# A nanobody against a RelE/ParE family toxin

The target, a type II toxin-antitoxin system toxin of the RelE/ParE family from Bacteroidota, or possibly one domain of it: MPVNVIYNKKFLKDLALLPSKQRIKVEKLVFQEIPAYEHLSEIKNLKKLQGYELYFRIRVGDYRIGLKIENQNLVFERILHRKDIYNLFP

The starting binder, a 117-residue nanobody: QVQLAESGGGLVQPGGSLRLSCSASGGTFSAFYMGWYRQAPGKQRELVASIVTLSGPYTNYADSVKGRFTISRDNVEKRVYLEMNNLKPEDTAVYYCNAIGEDGEYWGQGTQVTVSS

Here is the predicted structure of the unmutated complex.
């Protein structure tokens, strides 16, 4: 069940501002690993946001990747520090 | 103001090849994301290929073009390319260049690719 990955503008700007160590980890994950997966279950540390049907986060160290998964689309929307994600995402 | 211009589209037979080019003008070329998107009539615009150059070059391809298309970037000439090989009728679409940098997001006007015998 392949997914269509979409990288929105805010996500890419958030990515550009990450410290380099975390940026490299996130880049490998979202541009190489996840697009090669056939199933969402292969995504480690993926959790649904409480109170939302279509919104998820992936934990990467102290940061959280906020994403929307609707039908066949996996939209990378934000990268936020764990302290900020529940206030700013979605 | 940065402007993007696509070129290299046209009509080709199935199995043929095209090379799309996207050039930036009107400002400092500072994009860290470049992508090629396409839109066929009646369909949503879809990602075809992308390249990110923040920490190192990472490329991503739609499943339908993997092994046939190659994205590359030339920072000296400030261009991004899409090499399209073994073209199929399903590749028929308007192809758009997209760039994202610190100063914003830019789109080209599109170039038509038609794969037909």

The site is mostly helical. It combines the target's nonpolar Leu12, Leu15, Ala16, Ile24 and Phe31 with charged or polar Lys9, Lys13, Arg23, Glu27, Lys28 and Gln32, while Val5 and Tyr7 lie in a strand. Numbering runs sequentially along each chain, following no antibody scheme.

All structures and effects on binding described here come from computation, not experiment. Each trial makes replacements in the current lead and is compared with it. The first lead is the starting nanobody, which has no reliably modelled position on the target.

## Trial 1: V52F

Val52, in the binder's CDR2, becomes phenylalanine; without a dependable starting pose, the valine has no assignable contacts. Predicted affinity increases, and V52F is carried forward. A pose emerges in which Phe52 rests against the target's Leu12, Leu15, Glu27 and Phe31. The ring probably reaches across a largely hydrophobic patch that valine is too short to cover.

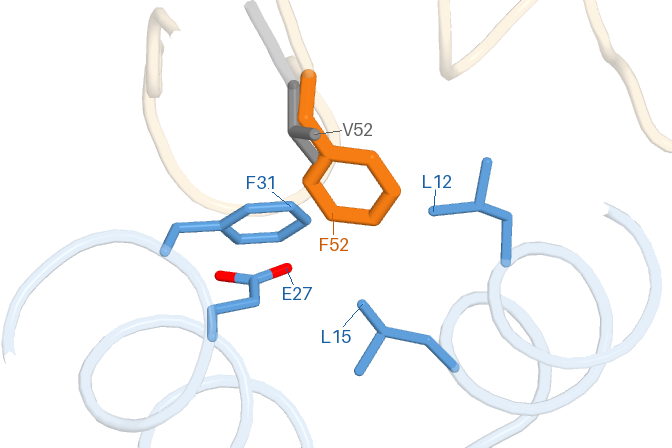
V52F beside the target's Leu12, Leu15, Glu27 and Phe31, with the old side chain gray, the new one orange and target residues blue. Here and below, any dashes link polar atoms that lie close in one sampled model; the discussion ignores those that don't recur across predictions.

## Trial 2: Y33L+F52K

The binder's Tyr33, in CDR1, touches the target's Leu12, and Phe52 covers the patch around it. They become leucine and lysine. Predicted affinity decreases sharply, and the pair is discarded. No credible pose remains. Losing both rings and placing a charge on a nonpolar surface could explain this, but the trial cannot divide the blame.

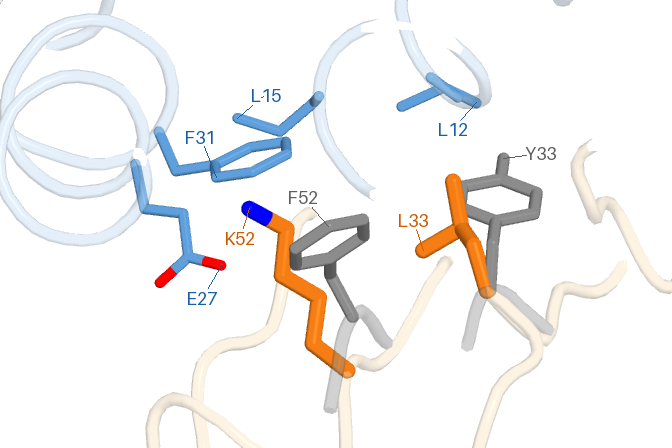
Y33L+F52K overlaid on the earlier pose, with the target's Leu12, Leu15, Glu27 and Phe31.

## Trial 3: Y33F+S55N

Here Tyr33 loses its hydroxyl, and asparagine replaces Ser55, a CDR2 residue hydrogen-bonded to the target's Arg23 and Glu27. Predicted affinity decreases, so the lead stands. The variant cannot be placed with confidence. The tyrosine hydroxyl may matter, or asparagine may be too long for serine's bonding geometry; neither change is isolated.

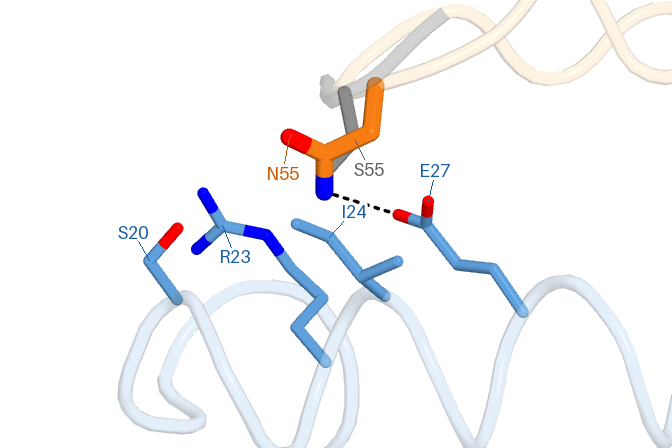
S55N near the target's Ser20, Arg23, Ile24 and Glu27.

## Trial 4: I100L

Ile100, in the binder's CDR3, lies against the target's Lys9 and Lys13 and is exchanged for its isomer, leucine. A large increase in predicted affinity follows, and I100L joins the lead. Leu100 keeps both lysine contacts and also reaches the target's Leu12. Meanwhile the binder's Tyr33 gains packing against Lys9, and its framework Tyr37 hydrogen-bonds to that lysine. Moving the branch point one carbon outward seems to improve the fit among the leucine and the lysines' hydrocarbon stems.

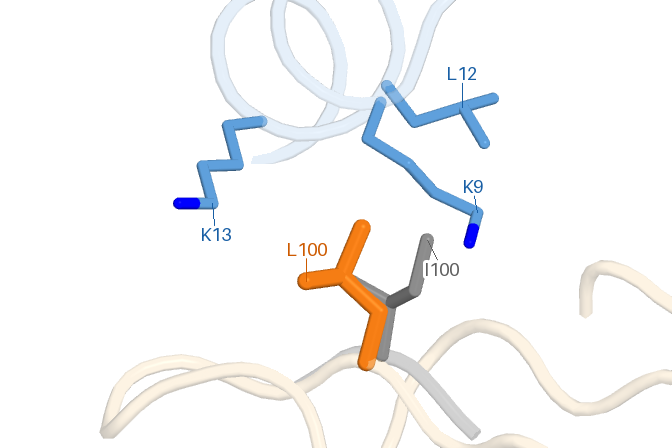
I100L with the target's Lys9, Leu12 and Lys13.

## Trial 5: F32I

Isoleucine replaces the binder's Phe32, a CDR1 residue in contact with the target's Leu12, Lys13 and Ala16. Predicted affinity decreases steeply, and phenylalanine stays. The model no longer settles on a pose. Hydrophobicity alone appears insufficient: a broad ring may span these adjacent helical turns better than a compact, branched side chain.

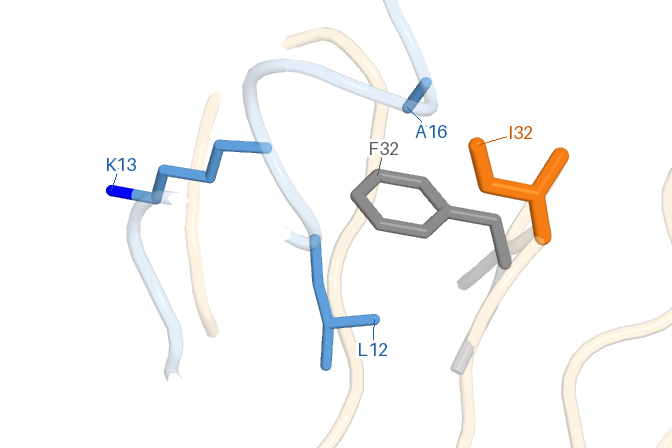
F32I facing the target's Leu12, Lys13 and Ala16.

## Trial 6: N98W+L100Q

In the binder's CDR3, Asn98 hydrogen-bonds to the target's Lys9, while Leu100 nestles among Lys9, Leu12 and Lys13. They become tryptophan and glutamine. The pair brings a large decrease in predicted affinity and is dropped. The pose becomes uncertain. Tryptophan puts bulk where a hydrogen-bond acceptor was, and glutamine makes a nonpolar contact polar; either could be responsible.

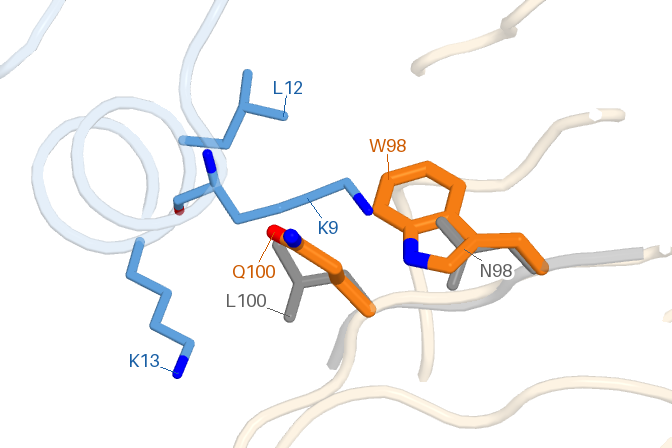
N98W+L100Q superimposed on the earlier pose, with the target's Lys9, Leu12 and Lys13.

## Trial 7: F52K

Lysine now replaces Phe52 on its own, removing the ring that meets the target's Leu12, Leu15, Glu27 and Phe31. Predicted affinity decreases greatly, leaving the lead unchanged. No trustworthy pose is found, so this replacement could by itself account for trial 2. Although Glu27 offers an opposite charge, the patch apparently favors a large nonpolar face.

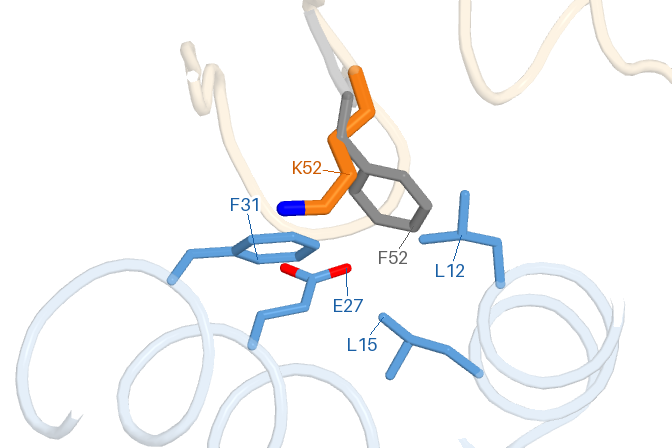
F52K laid onto the earlier pose, with the target's Leu12, Leu15, Glu27 and Phe31.

## Trial 8: L54Y

The binder's Leu54, in CDR2, packs against the target's Ala16 and Arg23 and becomes tyrosine. Predicted affinity decreases markedly, and leucine is retained. Tyr54 touches the same residues, but the binder's Ser55 loses its hydrogen bond to Arg23, and Leu100 parts from the target's Lys13. The larger ring may shift the nanobody enough to disturb contacts elsewhere.

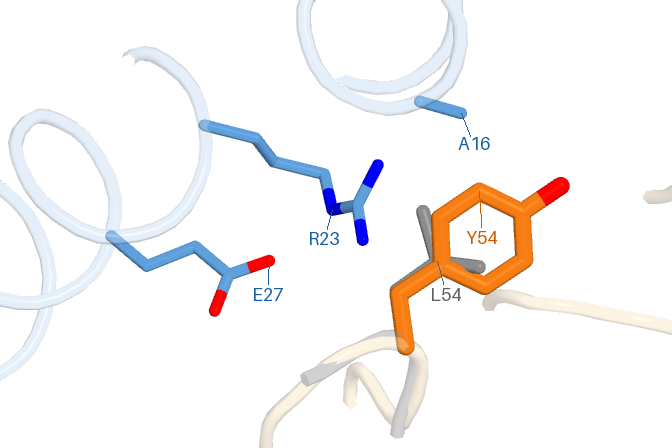
L54Y near the target's Ala16, Arg23 and Glu27.

## Trial 9: N98S

Serine replaces the binder's Asn98, a hydrogen-bond partner of the target's Lys9. The result is a large decrease in predicted affinity, and Asn98 stays. The variant has no dependable pose. Serine can accept a hydrogen bond but may be too short to reach, suggesting that the amide's length matters along with its polarity.

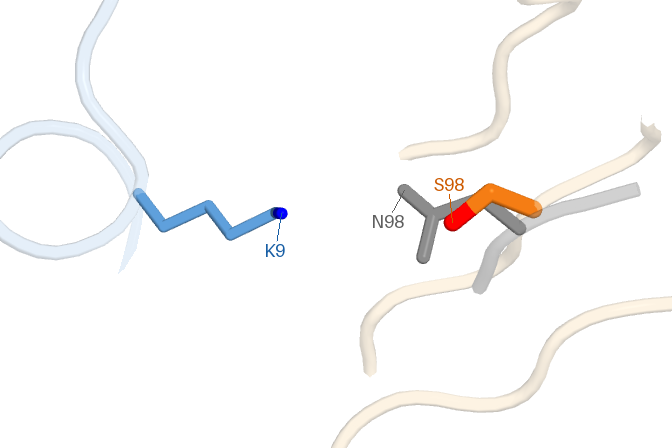
N98S and the target's Lys9.

## Trial 10: L54G+S55G

Glycines replace the binder's Leu54, which touches the target's Ala16 and Arg23, and Ser55, which bonds to Arg23 and Glu27. Predicted affinity decreases heavily, and the pair is set aside. A well-defined pose is lost. Missing packing, missing hydrogen bonds and a more flexible loop could all contribute.

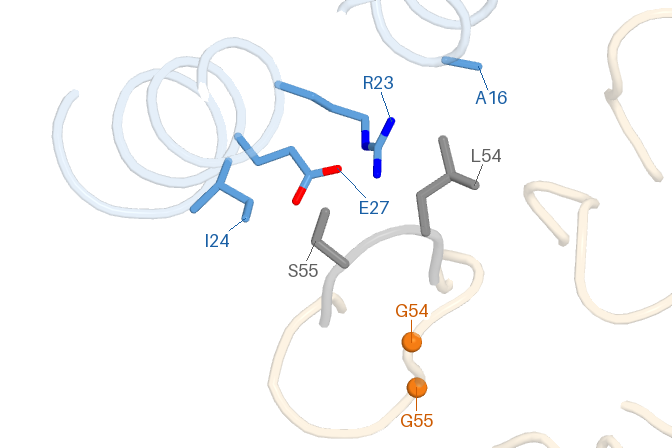
L54G+S55G overlaid on the earlier pose, with the target's Ala16, Arg23, Ile24 and Glu27.

## Trial 11: P57V+E105D

The binder's Pro57, in CDR2, makes no lasting target contact, while Glu105, in CDR3, forms a salt bridge with the target's Lys9. They become valine and aspartate. Predicted affinity increases, and both enter the lead.

Val57 likewise has no steady contact, and Asp105 preserves the salt bridge. The binder's Ser55 and Gly56 gain backbone hydrogen bonds to the target's Glu27, while Tyr37 loses its bond to Lys9. Removing proline may let CDR2 settle against Glu27, or the shorter acid may seat the nanobody differently. Neither replacement can be credited alone.

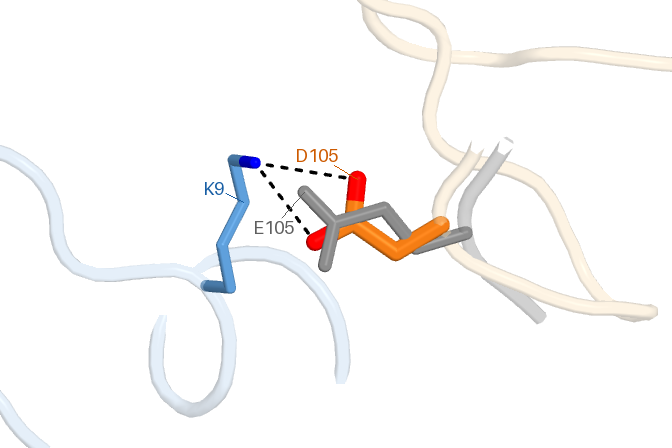
E105D beside the target's Lys9.

## Trial 12: Y33A

The binder's Tyr33, which packs against the target's Lys9 and Leu12, is cut back to alanine. Predicted affinity decreases sharply, so tyrosine remains. The model yields no convincing pose. A methyl group presumably leaves a gap where the ring was, though this does not settle whether the hydroxyl also matters.

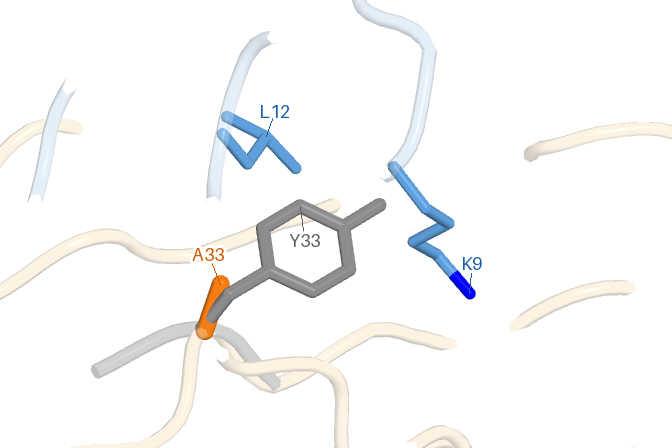
Y33A superimposed on the earlier pose, with the target's Lys9 and Leu12.

## Trial 13: G56R

Arginine replaces the binder's Gly56, whose backbone hydrogen-bonds to the target's Glu27. Predicted affinity decreases, and glycine is kept. Arg56 only grazes the target's Glu27 and Gln32. The binder's Leu54 leaves Arg23 for Leu15, Glu27 and Phe31, while Phe52 loses Leu15 and Glu27. The added side chain seems to rearrange the loop without providing a salt bridge in return.

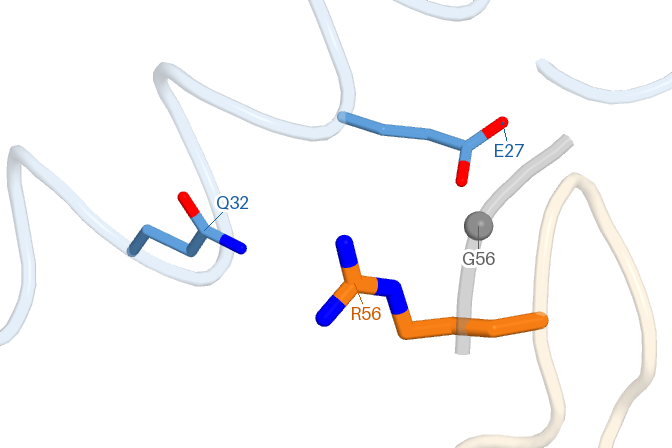
G56R near the target's Glu27 and Gln32.

## Trial 14: L100F

Phenylalanine takes the place of the binder's Leu100, among the target's Lys9, Leu12 and Lys13. There is a large decrease in predicted affinity, and the lead holds. Phe100 keeps the same partners, but the binder's Phe32 loses contact with Lys13. The rigid ring may crowd a space that leucine fills comfortably.

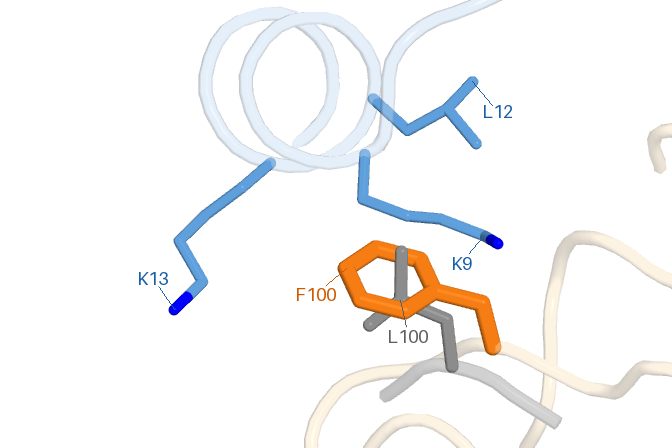
L100F with the target's Lys9, Leu12 and Lys13.

## Trial 15: D105R

The binder's Asp105, salt-bridged to the target's Lys9, becomes arginine. Predicted affinity decreases greatly, and aspartate stays. The complex can no longer be modelled confidently. Charge reversal probably turns attraction into repulsion, consistent with both glutamate and aspartate forming the bridge.

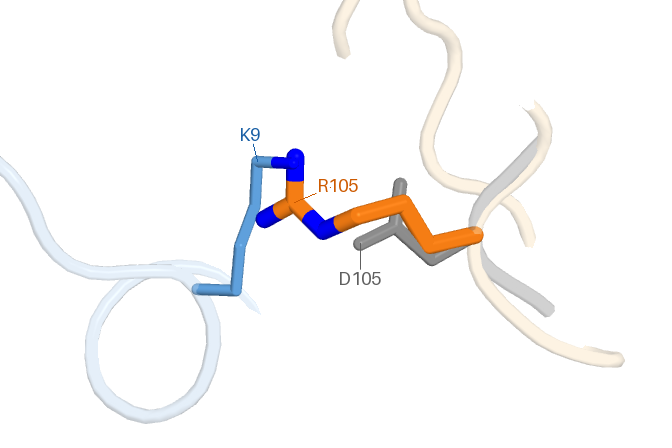
D105R laid onto the earlier pose, with the target's Lys9.

## Trial 16: L100Y

Tyrosine replaces the binder's Leu100 at its contact with the target's Lys9, Leu12 and Lys13. Predicted affinity decreases steeply, and leucine remains. As with phenylalanine, the ring retains these partners while the binder's Phe32 separates from Lys13. The repeated pattern points to aromatic bulk, more than the hydroxyl, as the likely problem.

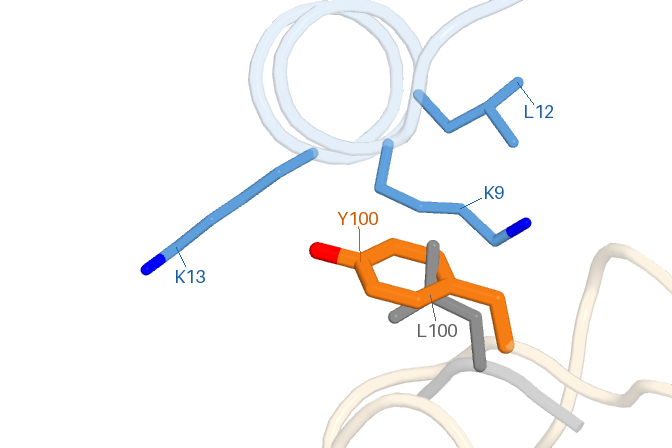
L100Y with the target's Lys9, Leu12 and Lys13.

## Trial 17: Y58T

The binder's Tyr58, in CDR2, lies against the target's Glu27 and Phe31 and becomes threonine. A large decrease in predicted affinity leaves the lead as it was. Thr58 reaches only Phe31. The binder's Gly56 also loses its backbone bond to Glu27, and Leu100 loses the target's Leu12. The ring may brace this edge of the interface and so help position the rest.

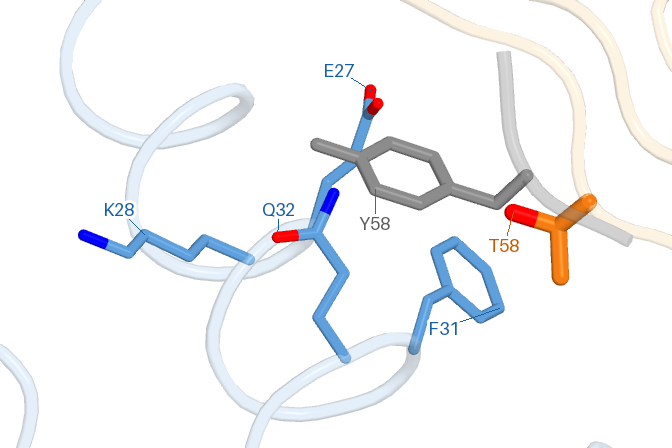
Y58T near the target's Glu27, Lys28, Phe31 and Gln32.

## What the target wants from a binder

The best design is the lead from trial 11, carrying V52F+P57V+I100L+E105D. Its predicted affinity is far above that of the start, and its modelled interface is moderately confident.

Its sequence: QVQLAESGGGLVQPGGSLRLSCSASGGTFSAFYMGWYRQAPGKQRELVASIFTLSGVYTNYADSVKGRFTISRDNVEKRVYLEMNNLKPEDTAVYYCNALGEDGDYWGQGTQVTVSS

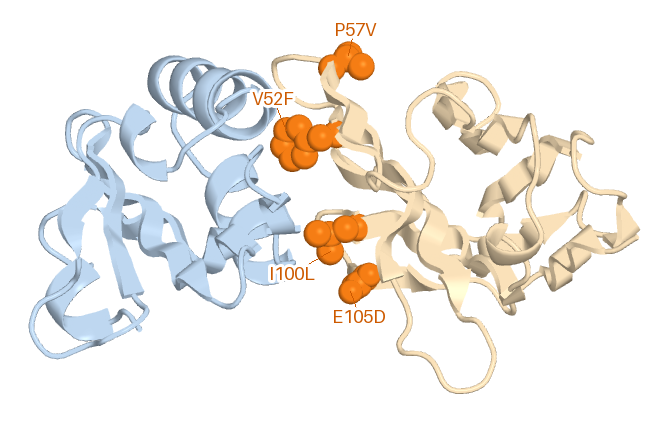
The whole final complex, with the target pale blue, the binder pale orange and side chains that differ from the start as orange spheres.

The predictions favor a close-fitting nonpolar cluster around the target's Leu12, made of aromatic rings at binder positions 32, 33 and 52 and leucine at 100. Smaller side chains fare worse at all three aromatic positions, as does lysine at 52. At 100 shape appears decisive, with leucine preferred to its isomer and to both rings tried.

For the target's Lys9, the predictions favor an amide at binder position 98 and an acid at 105. Serine at 98 and a positive charge at 105 are best avoided. Aspartate's apparent edge over glutamate is seen only together with valine at 57.

Along the target's Arg23, Glu27 and Phe31, they favor a CDR2 with leucine at 54, a small hydrogen-bonding serine at 55, glycine at 56 and tyrosine at 58, although serine is never replaced alone. Extra bulk at 54 or 56 and loss of the ring at 58 are disfavored, and each disturbs modelled contacts beyond the replaced residue.